# Nanobody substitutions at the interface with a bacterial DUF3006 protein

The starting design was a 125-residue nanobody (VHH) that could not be placed confidently on its target, a bacterial DUF3006 domain-containing protein. All structures, and every gain, loss or lack of change described here, were computed rather than measured.

Target sequence: MKKLPRIEVGYHAFARGAEEEFGAVRDVRPADKEIIVDVEDFGDVPVPLDAVEAVVEQKVIIDVSQLDEDVRQAIANAHRDEDYP

Starting nanobody: QVQLVESGGGSVQAGGSLRLSCVASGDTSRIVIMGWFRQAPGKEREGVAALIVRVGKTYYADSVKGRFTVSLDNAKNTVYLQMNSLKPEDTALYYCAATPLYYGDWYNPGRYDYWGQGTQVTVSA

Numbering is sequential along each chain and follows no antibody scheme. Each trial altered the nanobody and was compared with the baseline, the best design up to that point.

## CDR3 and the neighbouring loops

Trial 1 combined p.Gly56Ser in CDR2 with p.Tyr103Asn in CDR3, and predicted binding was reduced. Neither design had a reliable pose, so contacts offered no explanation.

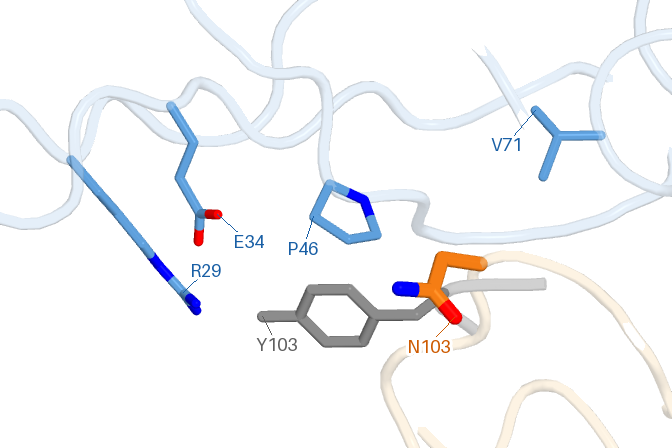
Close-up of p.Tyr103Asn, with the old side chain gray, the new one orange, and target Arg29, Glu34, Pro46 and Val71 blue. Throughout, dashed lines are the polar contacts of just the one model drawn; only those that persist from model to model count as bonds in the text.

In trial 2, p.Leu101Tyr with p.Tyr102Thr was expected to hurt. The pair shifted an aromatic ring one place along CDR3, and the pose remained uncertain.

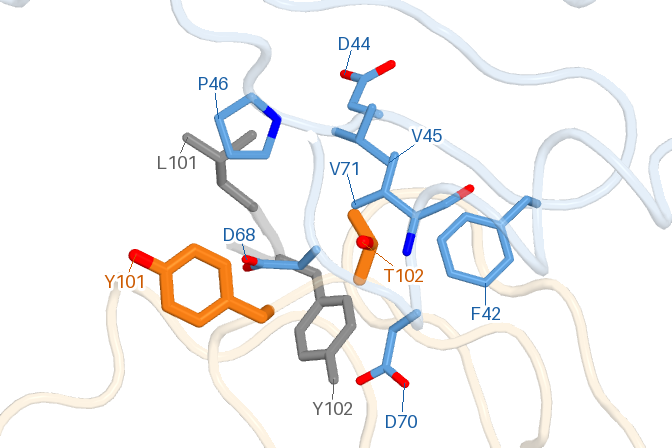
p.Tyr102Thr and p.Leu101Tyr with target Phe42, Asp44, Pro46 and Asp70.

Trial 3 paired p.Leu101Tyr with p.Tyr102Val and also reduced predicted binding, without settling the pose. Valine, a nonpolar counterpart of threonine, likewise could not offer the reach of a tyrosine.

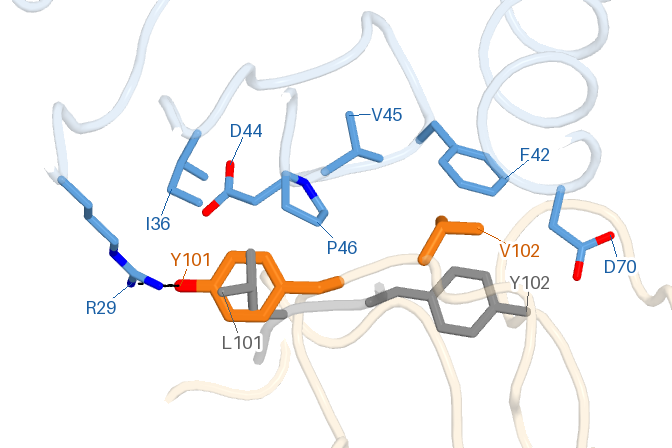
p.Tyr102Val and p.Leu101Tyr with target Ile36, Phe42, Asp44 and Asp70.

Trial 4 introduced p.Val32Lys in CDR1 and p.Leu101Asp, and predicted binding fell. Two hydrophobic side chains became charged, but no dependable contacts showed which mattered.

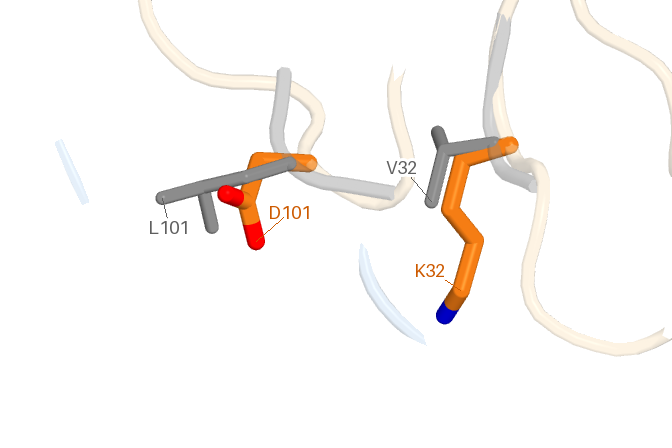
p.Leu101Asp and p.Val32Lys, with the old binder laid onto the new pose and no target residue close enough to draw.

With p.Leu101Tyr alone, in trial 5, predicted binding was essentially unchanged and the pose still unresolved. This suggested that the losses in trials 2 and 3 came from replacing Tyr102. The starting design remained the baseline.

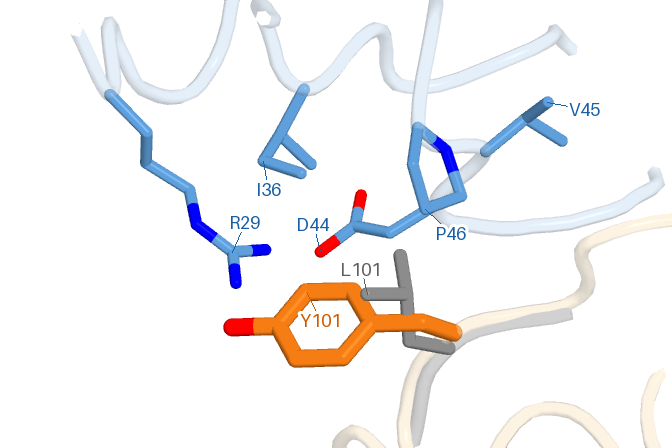
p.Leu101Tyr with target Arg29, Ile36, Asp44 and Pro46.

## The CDR2 and CDR3 surface

Trial 6 combined p.Val55Asn, p.Leu101Tyr and p.Gly110Ser, and predicted binding was greatly improved. A confident pose emerged, with Tyr101 lying against target Ile36, Asp44 and Pro46, a partly nonpolar patch suited to a broad ring. Asn55 touched target Asp41 and hydrogen-bonded to its backbone, while Ser110 made no consistent target contact. Tyr101 had not sufficed alone, and no single substitution could be credited. All three entered the baseline.

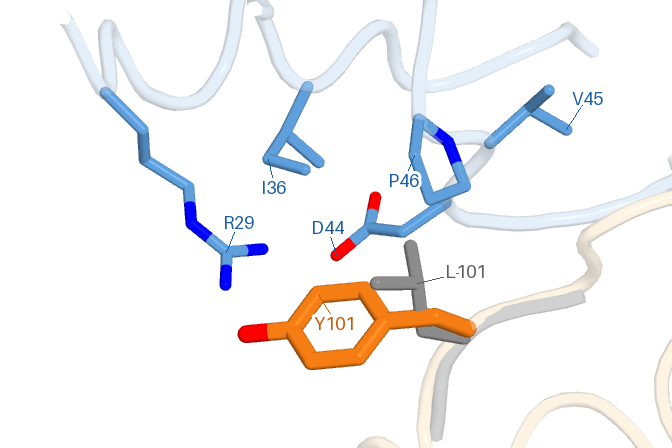
p.Leu101Tyr with target Arg29, Ile36, Asp44, Val45 and Pro46.

In trial 7, p.Arg54Val with p.Tyr102Leu was expected to hurt severely, and the pose became uncertain. Arg54 had formed a salt bridge with target Asp38 and rested on Asp41 and Phe42. Tyr102 had packed against target Phe42, Asp70 and Val71, with a hydrogen bond to Asp70 and a backbone-to-backbone bond to Asp44. The aliphatic replacements offered neither charge nor hydroxyl, so either could have been responsible.

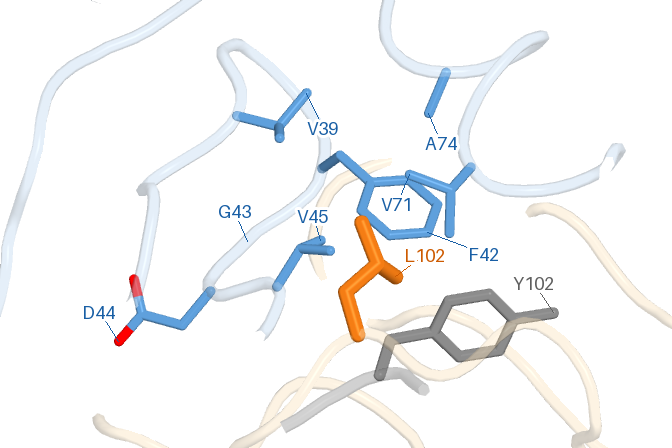
p.Tyr102Leu, laid onto the earlier pose, with target Phe42, Asp44, Val45 and Val71.

Trial 8, p.Lys57Phe with p.Gly104Lys, sharply reduced predicted binding and left no reliable pose. Lys57 had only grazed target Asp70, and Gly104 had brushed target Asp68, Asp70 and Val71. Such light contacts explained little, although lost charge at 57 or crowding at 104 was plausible.

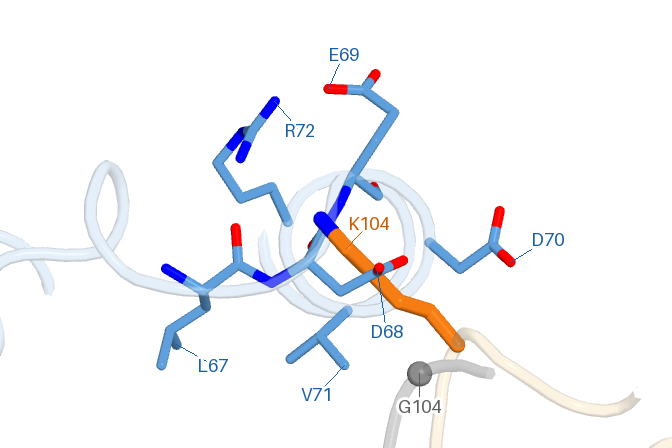
p.Gly104Lys, laid onto the earlier pose, with target Asp68, Asp70 and Val71.

Predicted binding was greatly reduced by p.Tyr101Ser in trial 9, and the nanobody could no longer be placed confidently. Serine retained a hydroxyl but was probably too small to cover target Ile36, Asp44 and Pro46.

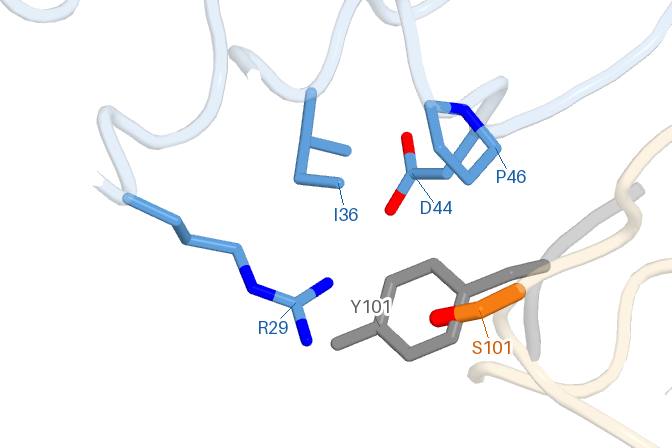
p.Tyr101Ser, laid onto the earlier pose, with target Arg29, Ile36, Asp44 and Pro46.

Trial 10 made p.Arg54Lys and p.Gly104Ser, which improved predicted binding and were both carried forward. Lys54 kept the packing on target Asp41 and Phe42, giving up the Asp38 salt bridge but also a potentially repulsive approach to target Arg26. Ser104 rested on target Asp68, which glycine had only skimmed.

Elsewhere, nanobody Lys57 gained a salt bridge with target Asp70, Arg30 met target Arg26, and Tyr102 reached target Asp68. Nanobody Val32 lost its contact with target Asp44, and Asn55 its contacts with target Asp41. The benefit may therefore have reflected a resettling of the whole interface.

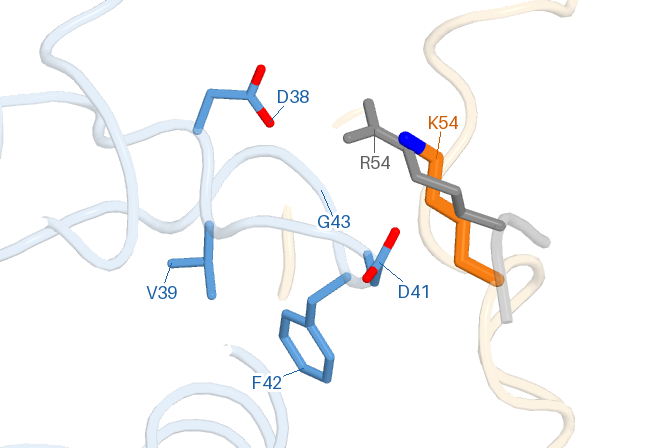
p.Arg54Lys with target Asp38, Asp41 and Phe42.

In trial 11, p.Ile52Leu with p.Tyr101Leu left predicted binding about the same and was not retained. Leu52 touched target Phe42 as isoleucine had. Leu101 still covered target Ile36, Asp44 and Pro46, but lacked the hydrogen bond and packing that Tyr101 now made with target Arg29. Together with the serine result, this suggested that nonpolar bulk mattered more here than the hydroxyl.

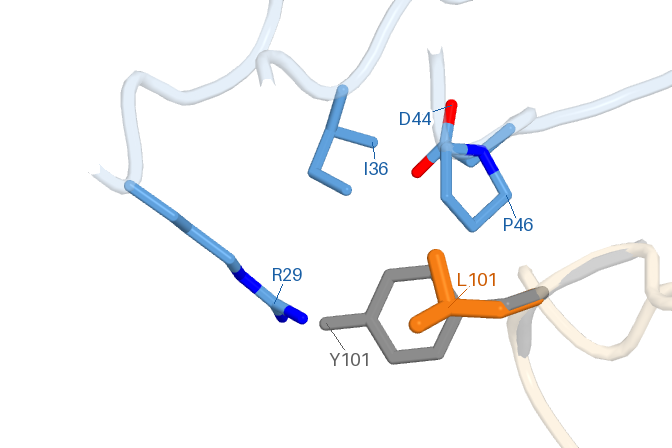
p.Tyr101Leu with target Arg29, Ile36, Asp44 and Pro46.

## CDR2 and the adjoining interface

The pairing of p.Lys54Leu and p.Lys57His in trial 12 was expected to hurt badly, and gave no dependable pose. Lys54 had lain against target Asp41 and Phe42, while Lys57 had bridged to target Asp70. Removing two positive charges from beside these acidic residues was a likely cause, as histidine is mostly neutral.

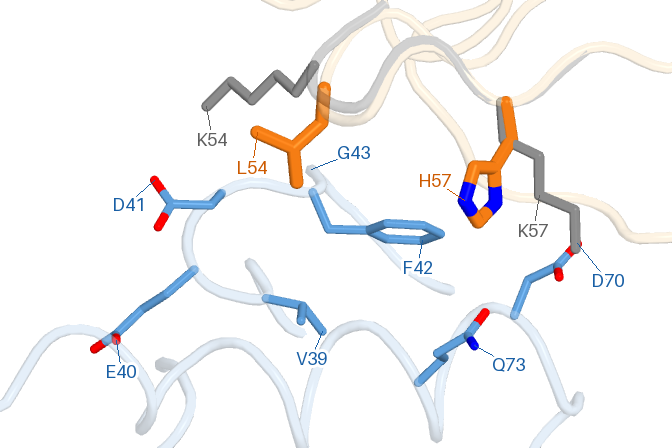
p.Lys54Leu and p.Lys57His, laid onto the earlier pose, with target Asp41, Phe42 and Asp70.

Trial 13, p.Pro100Arg, produced a large drop in predicted binding, with loss of the confident pose. Pro100 had made only marginal contact with target Asp44, too little to explain this. Its rigid ring may have shaped CDR3 for the tyrosines that followed.

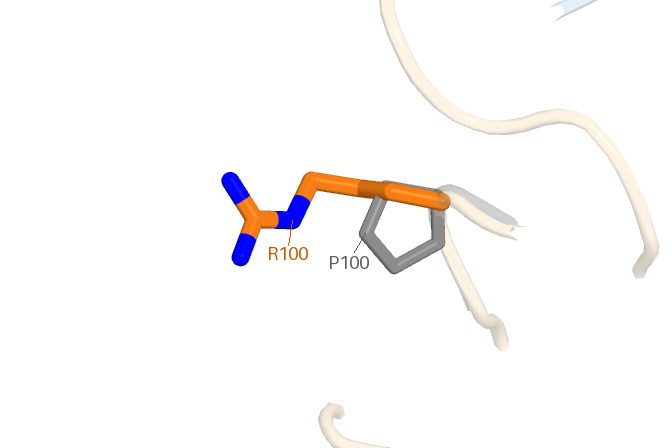
p.Pro100Arg, laid onto the earlier pose, with no target residue close enough to draw.

Trial 14 combined p.Ile52Val, p.Lys54Arg and p.Tyr59Ala, and predicted binding was much reduced. Val52 still touched target Phe42. Arg54 regained both the salt bridge with target Asp38 and the proximity to positively charged Arg26. Ala59 lost the tyrosine's hydrogen bond to target Asp70. Nanobody Ser104 gained a hydrogen bond to target Asp68, while Arg30 stopped packing on target Arg26. The missing Tyr59 bond may have contributed, but was not tested separately.

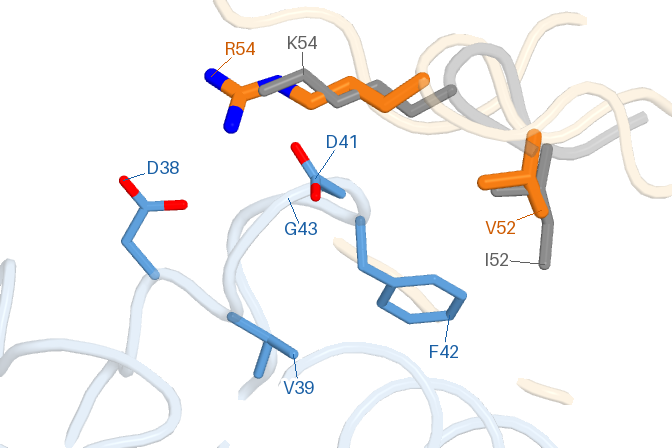
p.Lys54Arg and p.Ile52Val with target Asp38, Asp41 and Phe42.

In trial 15, p.Ile52Thr, p.Asn55Ser and p.Tyr102His together reduced predicted binding. Thr52 and Ser55 each added a hydrogen bond to target Asp70, and nanobody Tyr103 added bonds to target Arg29 and Glu34. His102 preserved the hydrogen bonds to target Asp44 and Asp70 but no longer packed on Val45, Asp68 or Asp70. The Lys57 salt bridge and Arg30's packing on target Arg26 also disappeared. The added hydrogen bonds apparently did not offset these losses.

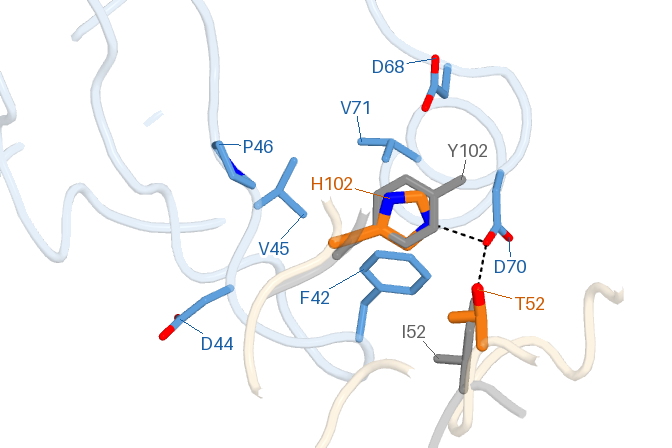
p.Tyr102His and p.Ile52Thr with target Phe42, Val45, Asp68 and Asp70.

Trial 16 tested p.Lys54Ile alone, which greatly reduced predicted binding and left the pose uncertain. Consistent with the valine and leucine variants, this suggested that the site beside target Asp41 and Phe42 preferred a long, flexible, positive side chain to a branched hydrophobe.

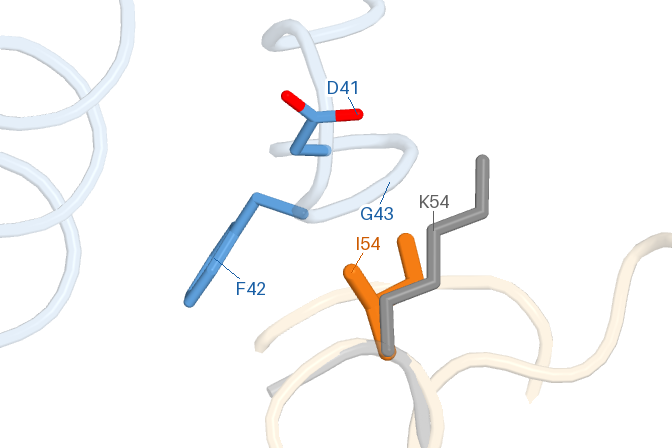
p.Lys54Ile, laid onto the earlier pose, with target Asp41, Phe42 and Gly43.

In trial 17, the reversion p.Asn55Val was expected to help and entered the baseline. Asn55, having lost its hydrogen bond in trial 10, had only grazed target Phe42. Valine packed against that ring, probably a better nonpolar match, and nanobody Ile52 gained contact with target Asp70.

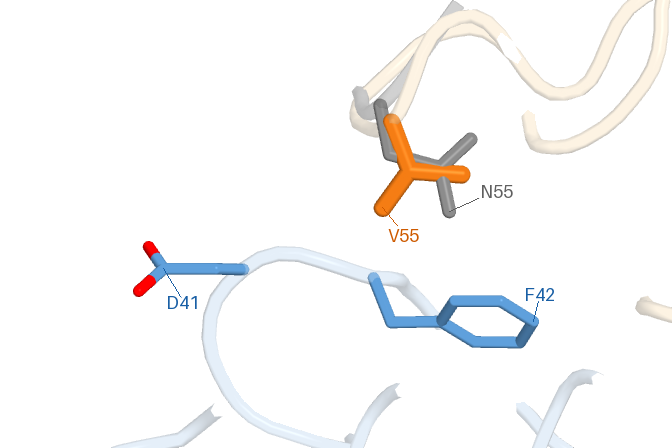
p.Asn55Val with target Asp41 and Phe42.

Trial 18 paired p.Val32His with p.Tyr102Val, and predicted binding fell steeply, with no reliable pose. Val32 had sat against target Gly43, where histidine may have been too bulky. Valine at 102 was unlikely to span target Phe42, Val45, Asp68, Asp70 and Val71 as tyrosine had. The two effects could not be separated.

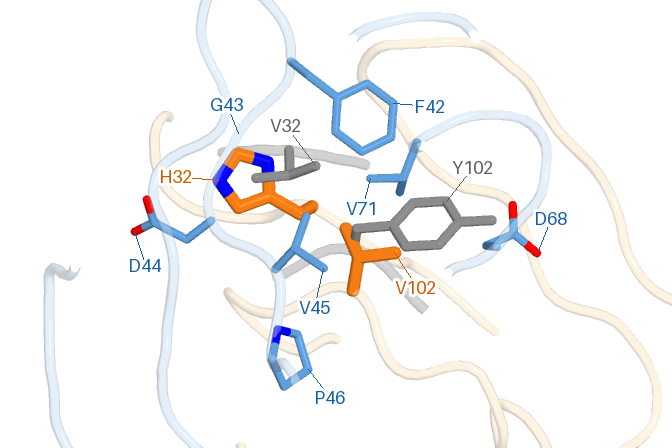
p.Tyr102Val and p.Val32His with target Phe42, Gly43, Val45 and Val71.

## The complete interface

The best design came from trial 17, and its predicted binding was far better than that of the start. It carried p.Arg54Lys, p.Leu101Tyr, p.Gly104Ser and p.Gly110Ser and had a confidently modelled interface.

Final nanobody: QVQLVESGGGSVQAGGSLRLSCVASGDTSRIVIMGWFRQAPGKEREGVAALIVKVGKTYYADSVKGRFTVSLDNAKNTVYLQMNSLKPEDTALYYCAATPYYYSDWYNPSRYDYWGQGTQVTVSA

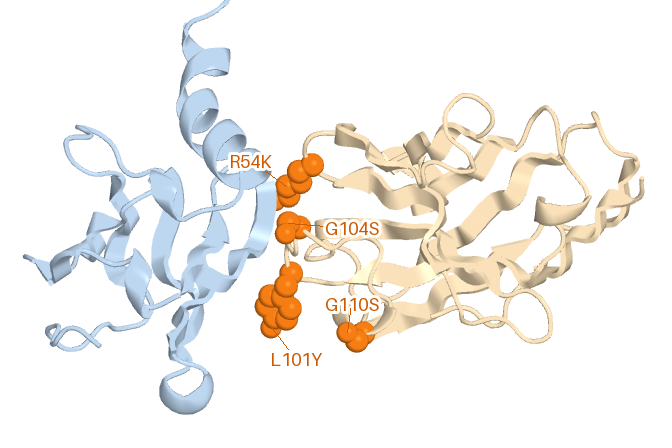
The final complex, with the target pale blue, the nanobody pale orange and side chains differing from the start as orange spheres.

The predictions favored a binder that covered the target's strand residues Phe42 to Pro46 and reached Asp70 and Val71 in a helix. In CDR3, this meant tyrosine at 102 for broad packing and hydrogen bonding, a large tyrosine or leucine at 101 over target Ile36 and Pro46, and proline at 100. Tyr103 also touched target Pro46, and a small serine at 104 fitted beside target Asp68.

In CDR2, the favored design set hydrophobic Ile52 and Val55 against target Phe42, Lys54 beside target Asp41, and Lys57 and Tyr59 as polar partners for target Asp70. In CDR1, Val32 covered target Gly43, and Arg30 formed a salt bridge with target Asp44 despite lying near Arg26.

The clearest changes to avoid, on these predictions, were serine at 101, arginine at 100 and a branched hydrophobe at 54. Combinations that shrank Tyr102, removed the charge at 57 or traded packing for extra hydrogen bonds were also disfavored.